# Nanobody variants against a FaeA/PapI family regulator

The target was a FaeA/PapI family transcriptional regulator from Escherichia coli.

Target sequence: MNKNIAENIISFMEGQKKSAGRTFFSSREIAGAISLTVHQVRTGLEMLQAAGVVEKVKVRGENAWRWYLF

Starting nanobody, numbered sequentially along the chain: EVQLQASGGGLVQPGGSLRLSCAASGITLSTYRMSWYRQAPGKQREVVATIYGGGYTYYQDSVEGRFTISRDMAKNTVYLQMNSLKPEDTAVYFCNARLGPSEDGDYWGQGTQVTVSS

Co-folded model of the target and the binder:
Amino acid sequence: MNKNIAENIISFMEGQKKSAGRTFFSSREIAGAISLTVHQVRTGLEMLQAAGVVEKVKVRGENAWRWYLF
Amino acid sequence: EVQLQASGGGLVQPGGSLRLSCAASGITLSTYRMSWYRQAPGKQREVVATIYGGGYTYYQDSVEGRFTISRDMAKNTVYLQMNSLKPEDTAVYFCNARLGPSEDGDYWGQGTQVTVSS
Repeated sequence: MNKNIAENIISFMEGQKKSAGRTFFSSREIAGAISLTVHQVRTGLEMLQAAGVVEKVKVRGENAWRWYLF
Repeated sequence: EVQLQASGGGLVQPGGSLRLSCAASGITLSTYRMSWYRQAPGKQREVVATIYGGGYTYYQDSVEGRFTISRDMAKNTVYLQMNSLKPEDTAVYFCNARLGPSEDGDYWGQGTQVTVSS
């Protein structure tokens, strides 16, 4: 169940990296792109962080976290 | 000093197989994201497969099911097993290591040529 969410997240992020050079993402934009709730996406991103795929980083000057794709 | 040495390229017929090796020194594979990239003449370099520090893998659509990335922690080596090779897989293949979001942790090996001739 969560494996499908994680694979969808990676496919989106890797696709954006390939097409636009992007490596930093918000949970909200991922959720909108793959038609999941922000909560589902955050849960998937936490699993991916534990697996060394992404890293939660704090953006300077903003009160928000972003997700870095390794 | 980080060094990545890619090898195992060659000439192969369509449908054949090759295994590429990337011998790494100066890094620990469990802390680096390791990737294979390829570049065909006149085209942009593209990611082929990635193995992350925790062991999770990613493949581009065109190679999924045919290519397998793996690693041997004792030999500090990353592999790309390439099966069912097609002429469009012809490219120079590069090994890449990345430590984190800083660009200072991005290392590239020399390429190894893979040619799939019809």

All structures and binding effects described here were computed, and none were measured.

## Candidate 1: Y52N and R98M

Substituting Y to N at position 52 and R to M at position 98 reduced predicted affinity. These changes removed an aromatic ring from the binder's CDR2 and a charge from its CDR3. Neither this candidate nor the starting design could be placed reliably on the target, so no contacts explained the loss.

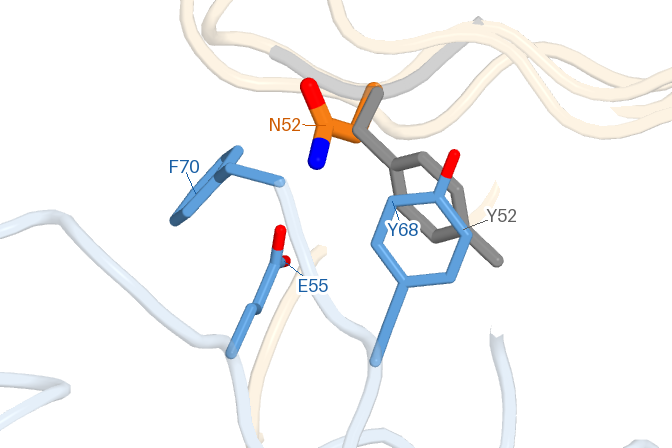
Y52N in superposition near target E55, Y68 and F70, with the old side chain gray, the new one orange and target residues blue. Each close-up shows one of several predicted models, with close polar atoms joined by dashes; the description keeps to bonds found in a majority of the models.

## Candidate 2: Y56V and G100F

With Y to V at position 56 (CDR2) and G to F at position 100 (CDR3), the predicted verdict for binding was impairment. The binding mode was again uncertain, and the two effects could not be separated. The starting design remained the baseline.

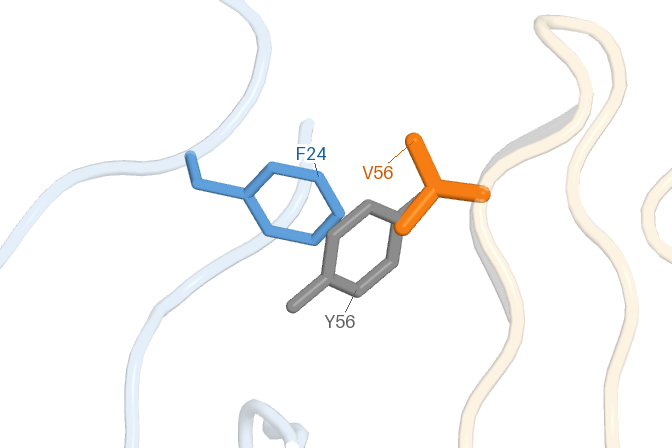
Y56V in superposition near target F24.

## Candidate 3: Y52W and R98Y

When Y to W at position 52 and R to Y at position 98 were introduced, predicted binding improved, and a well-defined complex emerged. Binder W52 lay against target I10, V53 and F70 and hydrogen-bonded to the F70 backbone, while binder Y98 also met F70. Aromatic side chains plausibly suited this hydrophobic patch, although neither change was tested alone. Both entered the baseline.

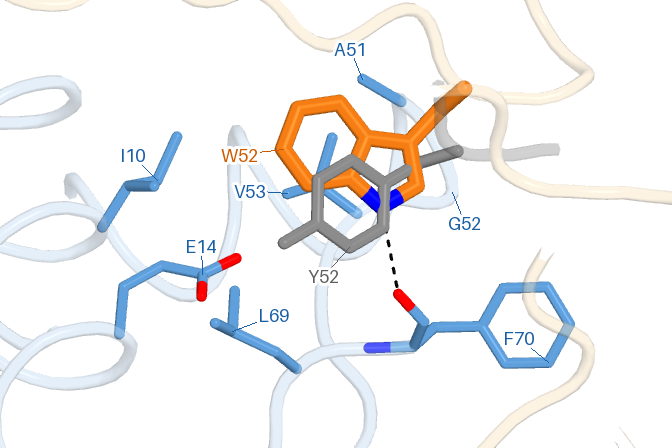
Y52W with target I10, V53 and F70.

## Candidate 4: L99N

The variant with L to N at position 99 showed essentially no change in predicted affinity. Both side chains only grazed target F70, which may explain why this CDR3 position tolerated a polar residue. Binder P101 lost contact with target T23, and the baseline was kept.

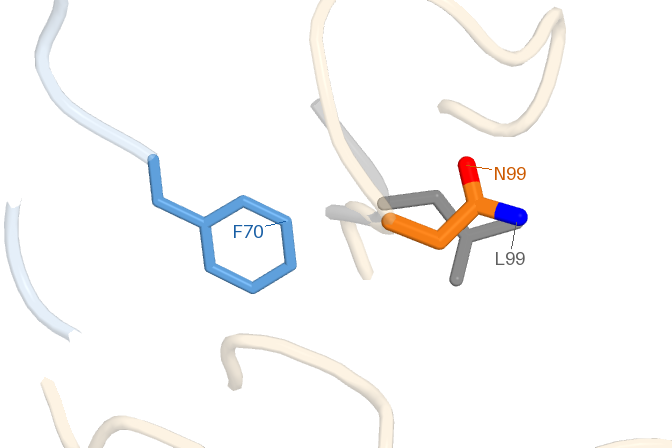
L99N beside target F70.

## Candidate 5: W52F

Applied to the baseline, W to F at position 52 strongly disfavored predicted binding. Tryptophan had spanned target I10, V53 and F70, whereas phenylalanine gave no reliable placement. Its smaller ring, which lacks the indole NH, probably could not provide the same packing and hydrogen bonding.

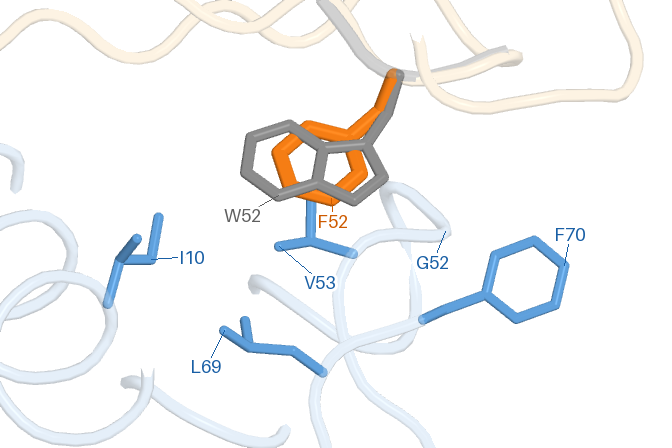
W52F in superposition near target I10, V53 and F70.

## Candidate 6: W52L

The W to L substitution at position 52 greatly reduced predicted affinity. The binder's orientation became uncertain, suggesting that hydrophobicity alone could not replace the broad indole ring against target I10, V53 and F70.

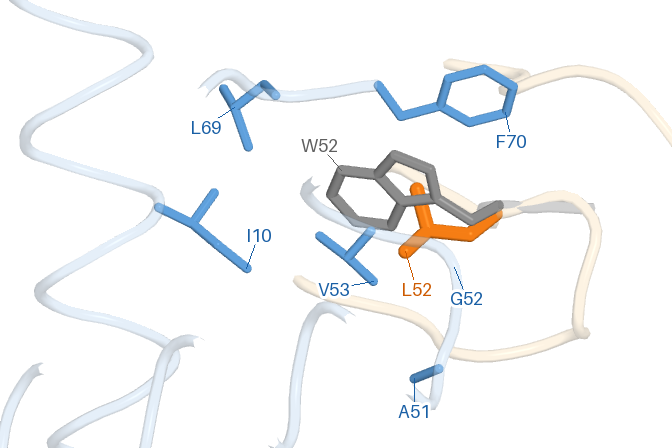
W52L in superposition near target I10, V53 and F70.

## Candidate 7: G54K and L99N

With G to K at position 54 and L to N at position 99, the predicted verdict was a large improvement. In CDR2, glycine had made no consistent contact, but lysine hydrogen-bonded to the backbone of target A50 and rested against A51. Its long, amine-tipped side chain may suit backbone carbonyls exposed at the end of that helix.

Binder N99 remained marginal to target F70. Because that change alone had been neutral, the gain most likely came from K54. Both were carried forward.

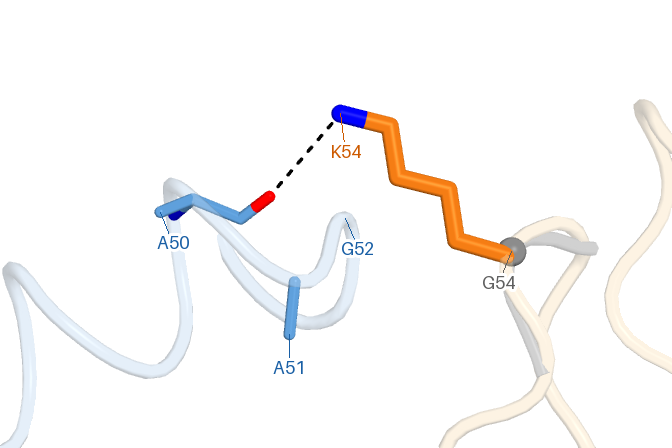
G54K with target A50, A51 and G52.

## Candidate 8: Y56G

When Y to G at position 56 was introduced, predicted binding was greatly weakened. The binder's tyrosine had covered a hydrophobic surface formed by target I10, L48, A51 and V53. Glycine offered no side chain to cover it, a likely reason that no dependable complex was obtained.

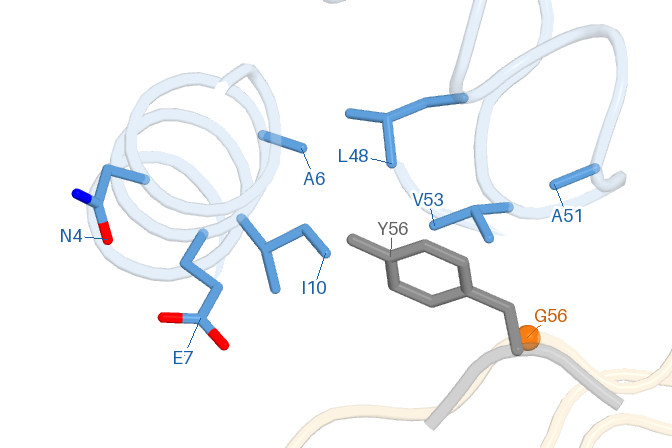
Y56G with target I10, L48, A51 and V53.

## Candidate 9: Y56R

The variant with Y to R at position 56 showed a large loss in predicted affinity and no settled binding mode. Arginine restored bulk, but a flexible, charged side chain was presumably a poor substitute for a ring among target I10, L48, A51 and V53.

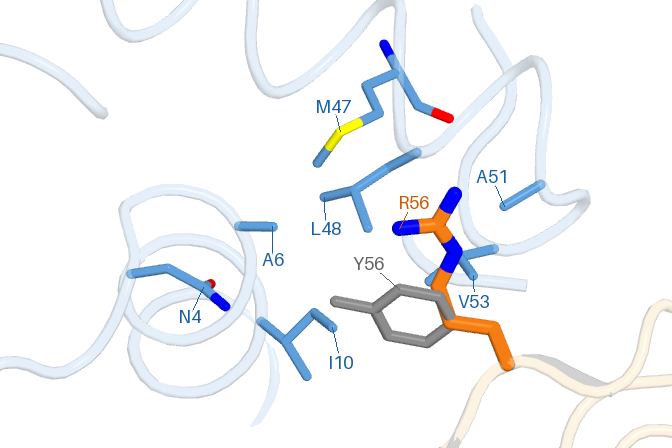
Y56R in superposition near target I10, L48, A51 and V53.

## Candidate 10: W52F

Applied to the baseline that now carried K54 and N99, W to F at position 52 strongly disfavored predicted binding. This time the complex was defined. Phenylalanine retained contact with target V53 and L69 but lost the packing on I10 and F70 and the hydrogen bond to the F70 backbone.

Binder K54 also lost its hydrogen bond to target A50. New contacts, from binder K54 to target G52 and from binder P101 to target F24, evidently did not compensate.

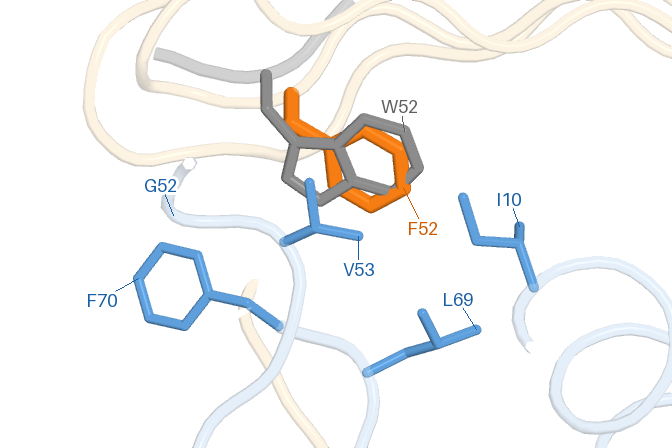
W52F with target I10, V53, L69 and F70.

## Candidate 11: R33D

The R to D substitution at position 33 sharply reduced predicted affinity, leaving the complex poorly defined. This CDR1 arginine had formed a salt bridge with target E14 and a hydrogen bond to the F70 backbone, despite lying near the like-charged target K17. Aspartate was probably too short to reach F70 and may have been repelled by E14.

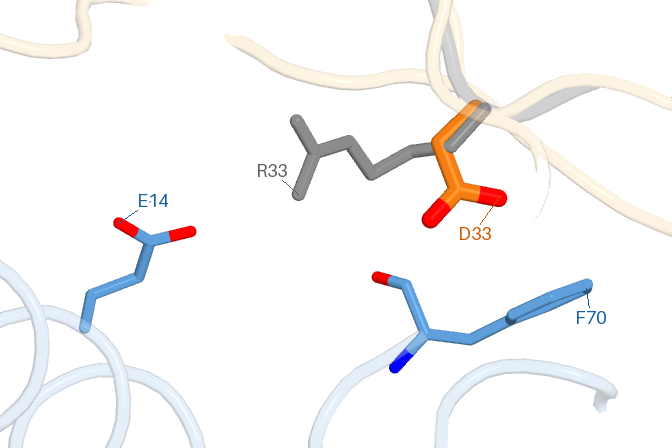
R33D in superposition near target E14 and F70.

## Candidate 12: W52T

With W to T at position 52, the predicted verdict was severe impairment, and the binder could not be positioned with confidence. Threonine can donate a hydrogen bond, but it likely lacked the reach and surface to engage target I10, V53, L69 and F70 as tryptophan had.

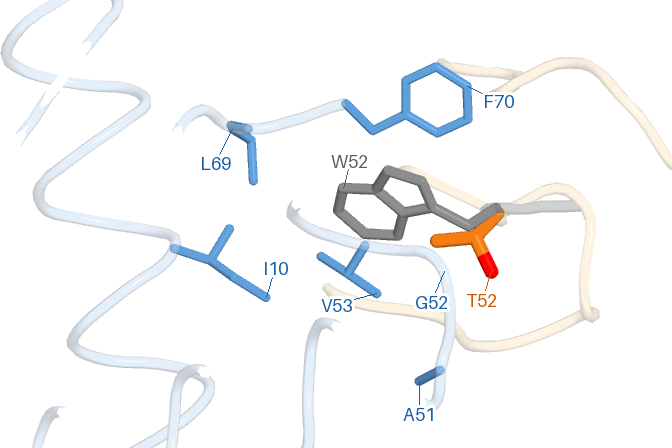
W52T in superposition near target I10, V53, L69 and F70.

## Candidate 13: K54F

When K to F at position 54 was introduced, predicted binding was much weakened, and no reliable arrangement remained. Phenylalanine could not supply a side-chain hydrogen bond to target A50. Since glycine here had allowed a defined complex, the rigid ring may also have fitted poorly beside target A51.

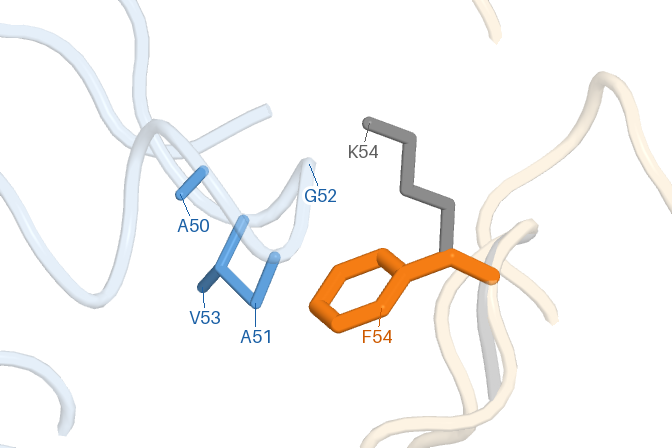
K54F in superposition near target A50 and A51.

## Candidate 14: Y58R

The variant with Y to R at position 58 showed a gain in predicted affinity. This CDR2 tyrosine had contacted target I10 and hydrogen-bonded to S11. Arginine kept the I10 contact and formed salt bridges with target E7 and E14, suggesting that a cation suited this acidic helix face.

Elsewhere, binder R33 lost both its salt bridge with target E14 and its proximity to K17, and binder W52 lost contact with target I10. Binder K54 and P101 gained contacts with target G52 and F24, respectively. R58 joined the baseline.

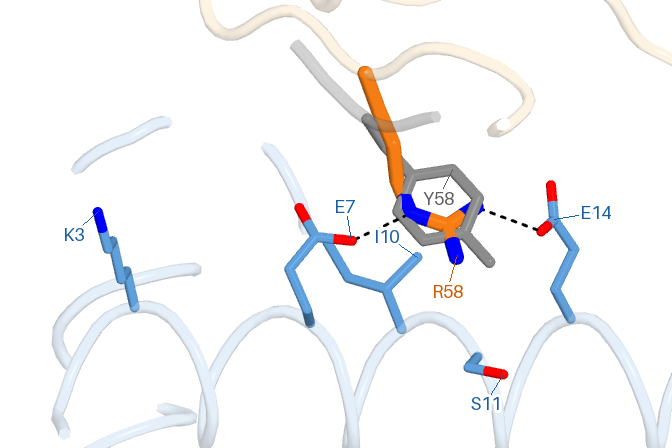
Y58R with target E7, I10, S11 and E14.

## Candidate 15: G53L

Applied to the baseline, G to L at position 53 favored predicted binding. This CDR2 glycine had no persistent contact, whereas leucine packed against target F70, probably burying more of its ring. The change was retained.

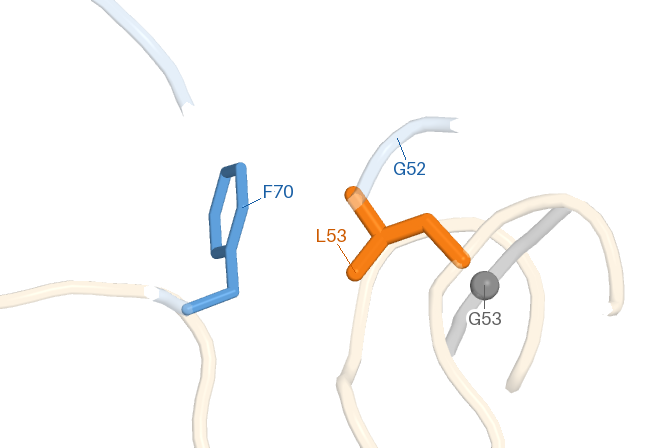
G53L with target G52 and F70.

## Candidate 16: Y56S and N99S

Substituting Y to S at position 56 and N to S at position 99 greatly reduced predicted affinity and left the binding mode unresolved. Binder Y56 had covered target I10, L48, A51 and V53, while N99 had only brushed F70. Loss of the ring was the likelier cause, consistent with the glycine and arginine variants, although this pair did not isolate it.

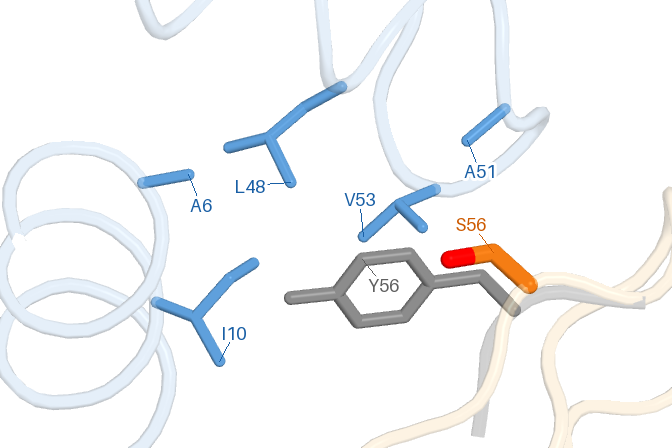
Y56S in superposition near target I10, L48, A51 and V53.

## Final design and target preferences

Candidate 15 was the best design overall, with a confidently modelled interface and far better predicted binding than the start. It carried W52, L53, K54, R58, Y98 and N99.

Final sequence: EVQLQASGGGLVQPGGSLRLSCAASGITLSTYRMSWYRQAPGKQREVVATIWLKGYTRYQDSVEGRFTISRDMAKNTVYLQMNSLKPEDTAVYFCNAYNGPSEDGDYWGQGTQVTVSS

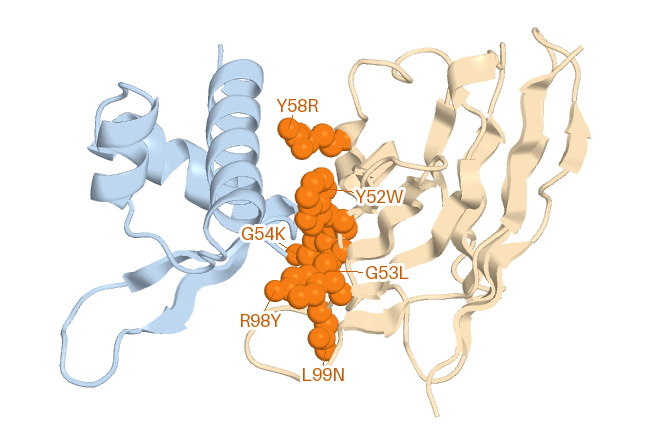
The whole final complex, with the target pale blue, the binder pale orange and side chains differing from the start as orange spheres.

The predictions favored an interface led by CDR2, with large aromatic residues covering the target's hydrophobic surface. Binder W52 contacted target I10, G52, V53, L69 and F70 and hydrogen-bonded to the F70 backbone, while binder Y56 covered target I10, L48, A51 and V53. Binder L53, R33 and Y98 added packing around target F70, with Y98 also hydrogen-bonding to target K17. Binder P101 lay against target T23, F24 and Y68.

Around this core, the predictions favored long, basic side chains: binder K54 at the backbone of target A50, and binder R58 at target E7, its salt-bridge partner in the final model. Binder position 99 accepted either leucine or asparagine. The predictions argued against residues smaller than tryptophan at binder position 52, small or charged replacements at 56, phenylalanine at 54 and aspartate at 33.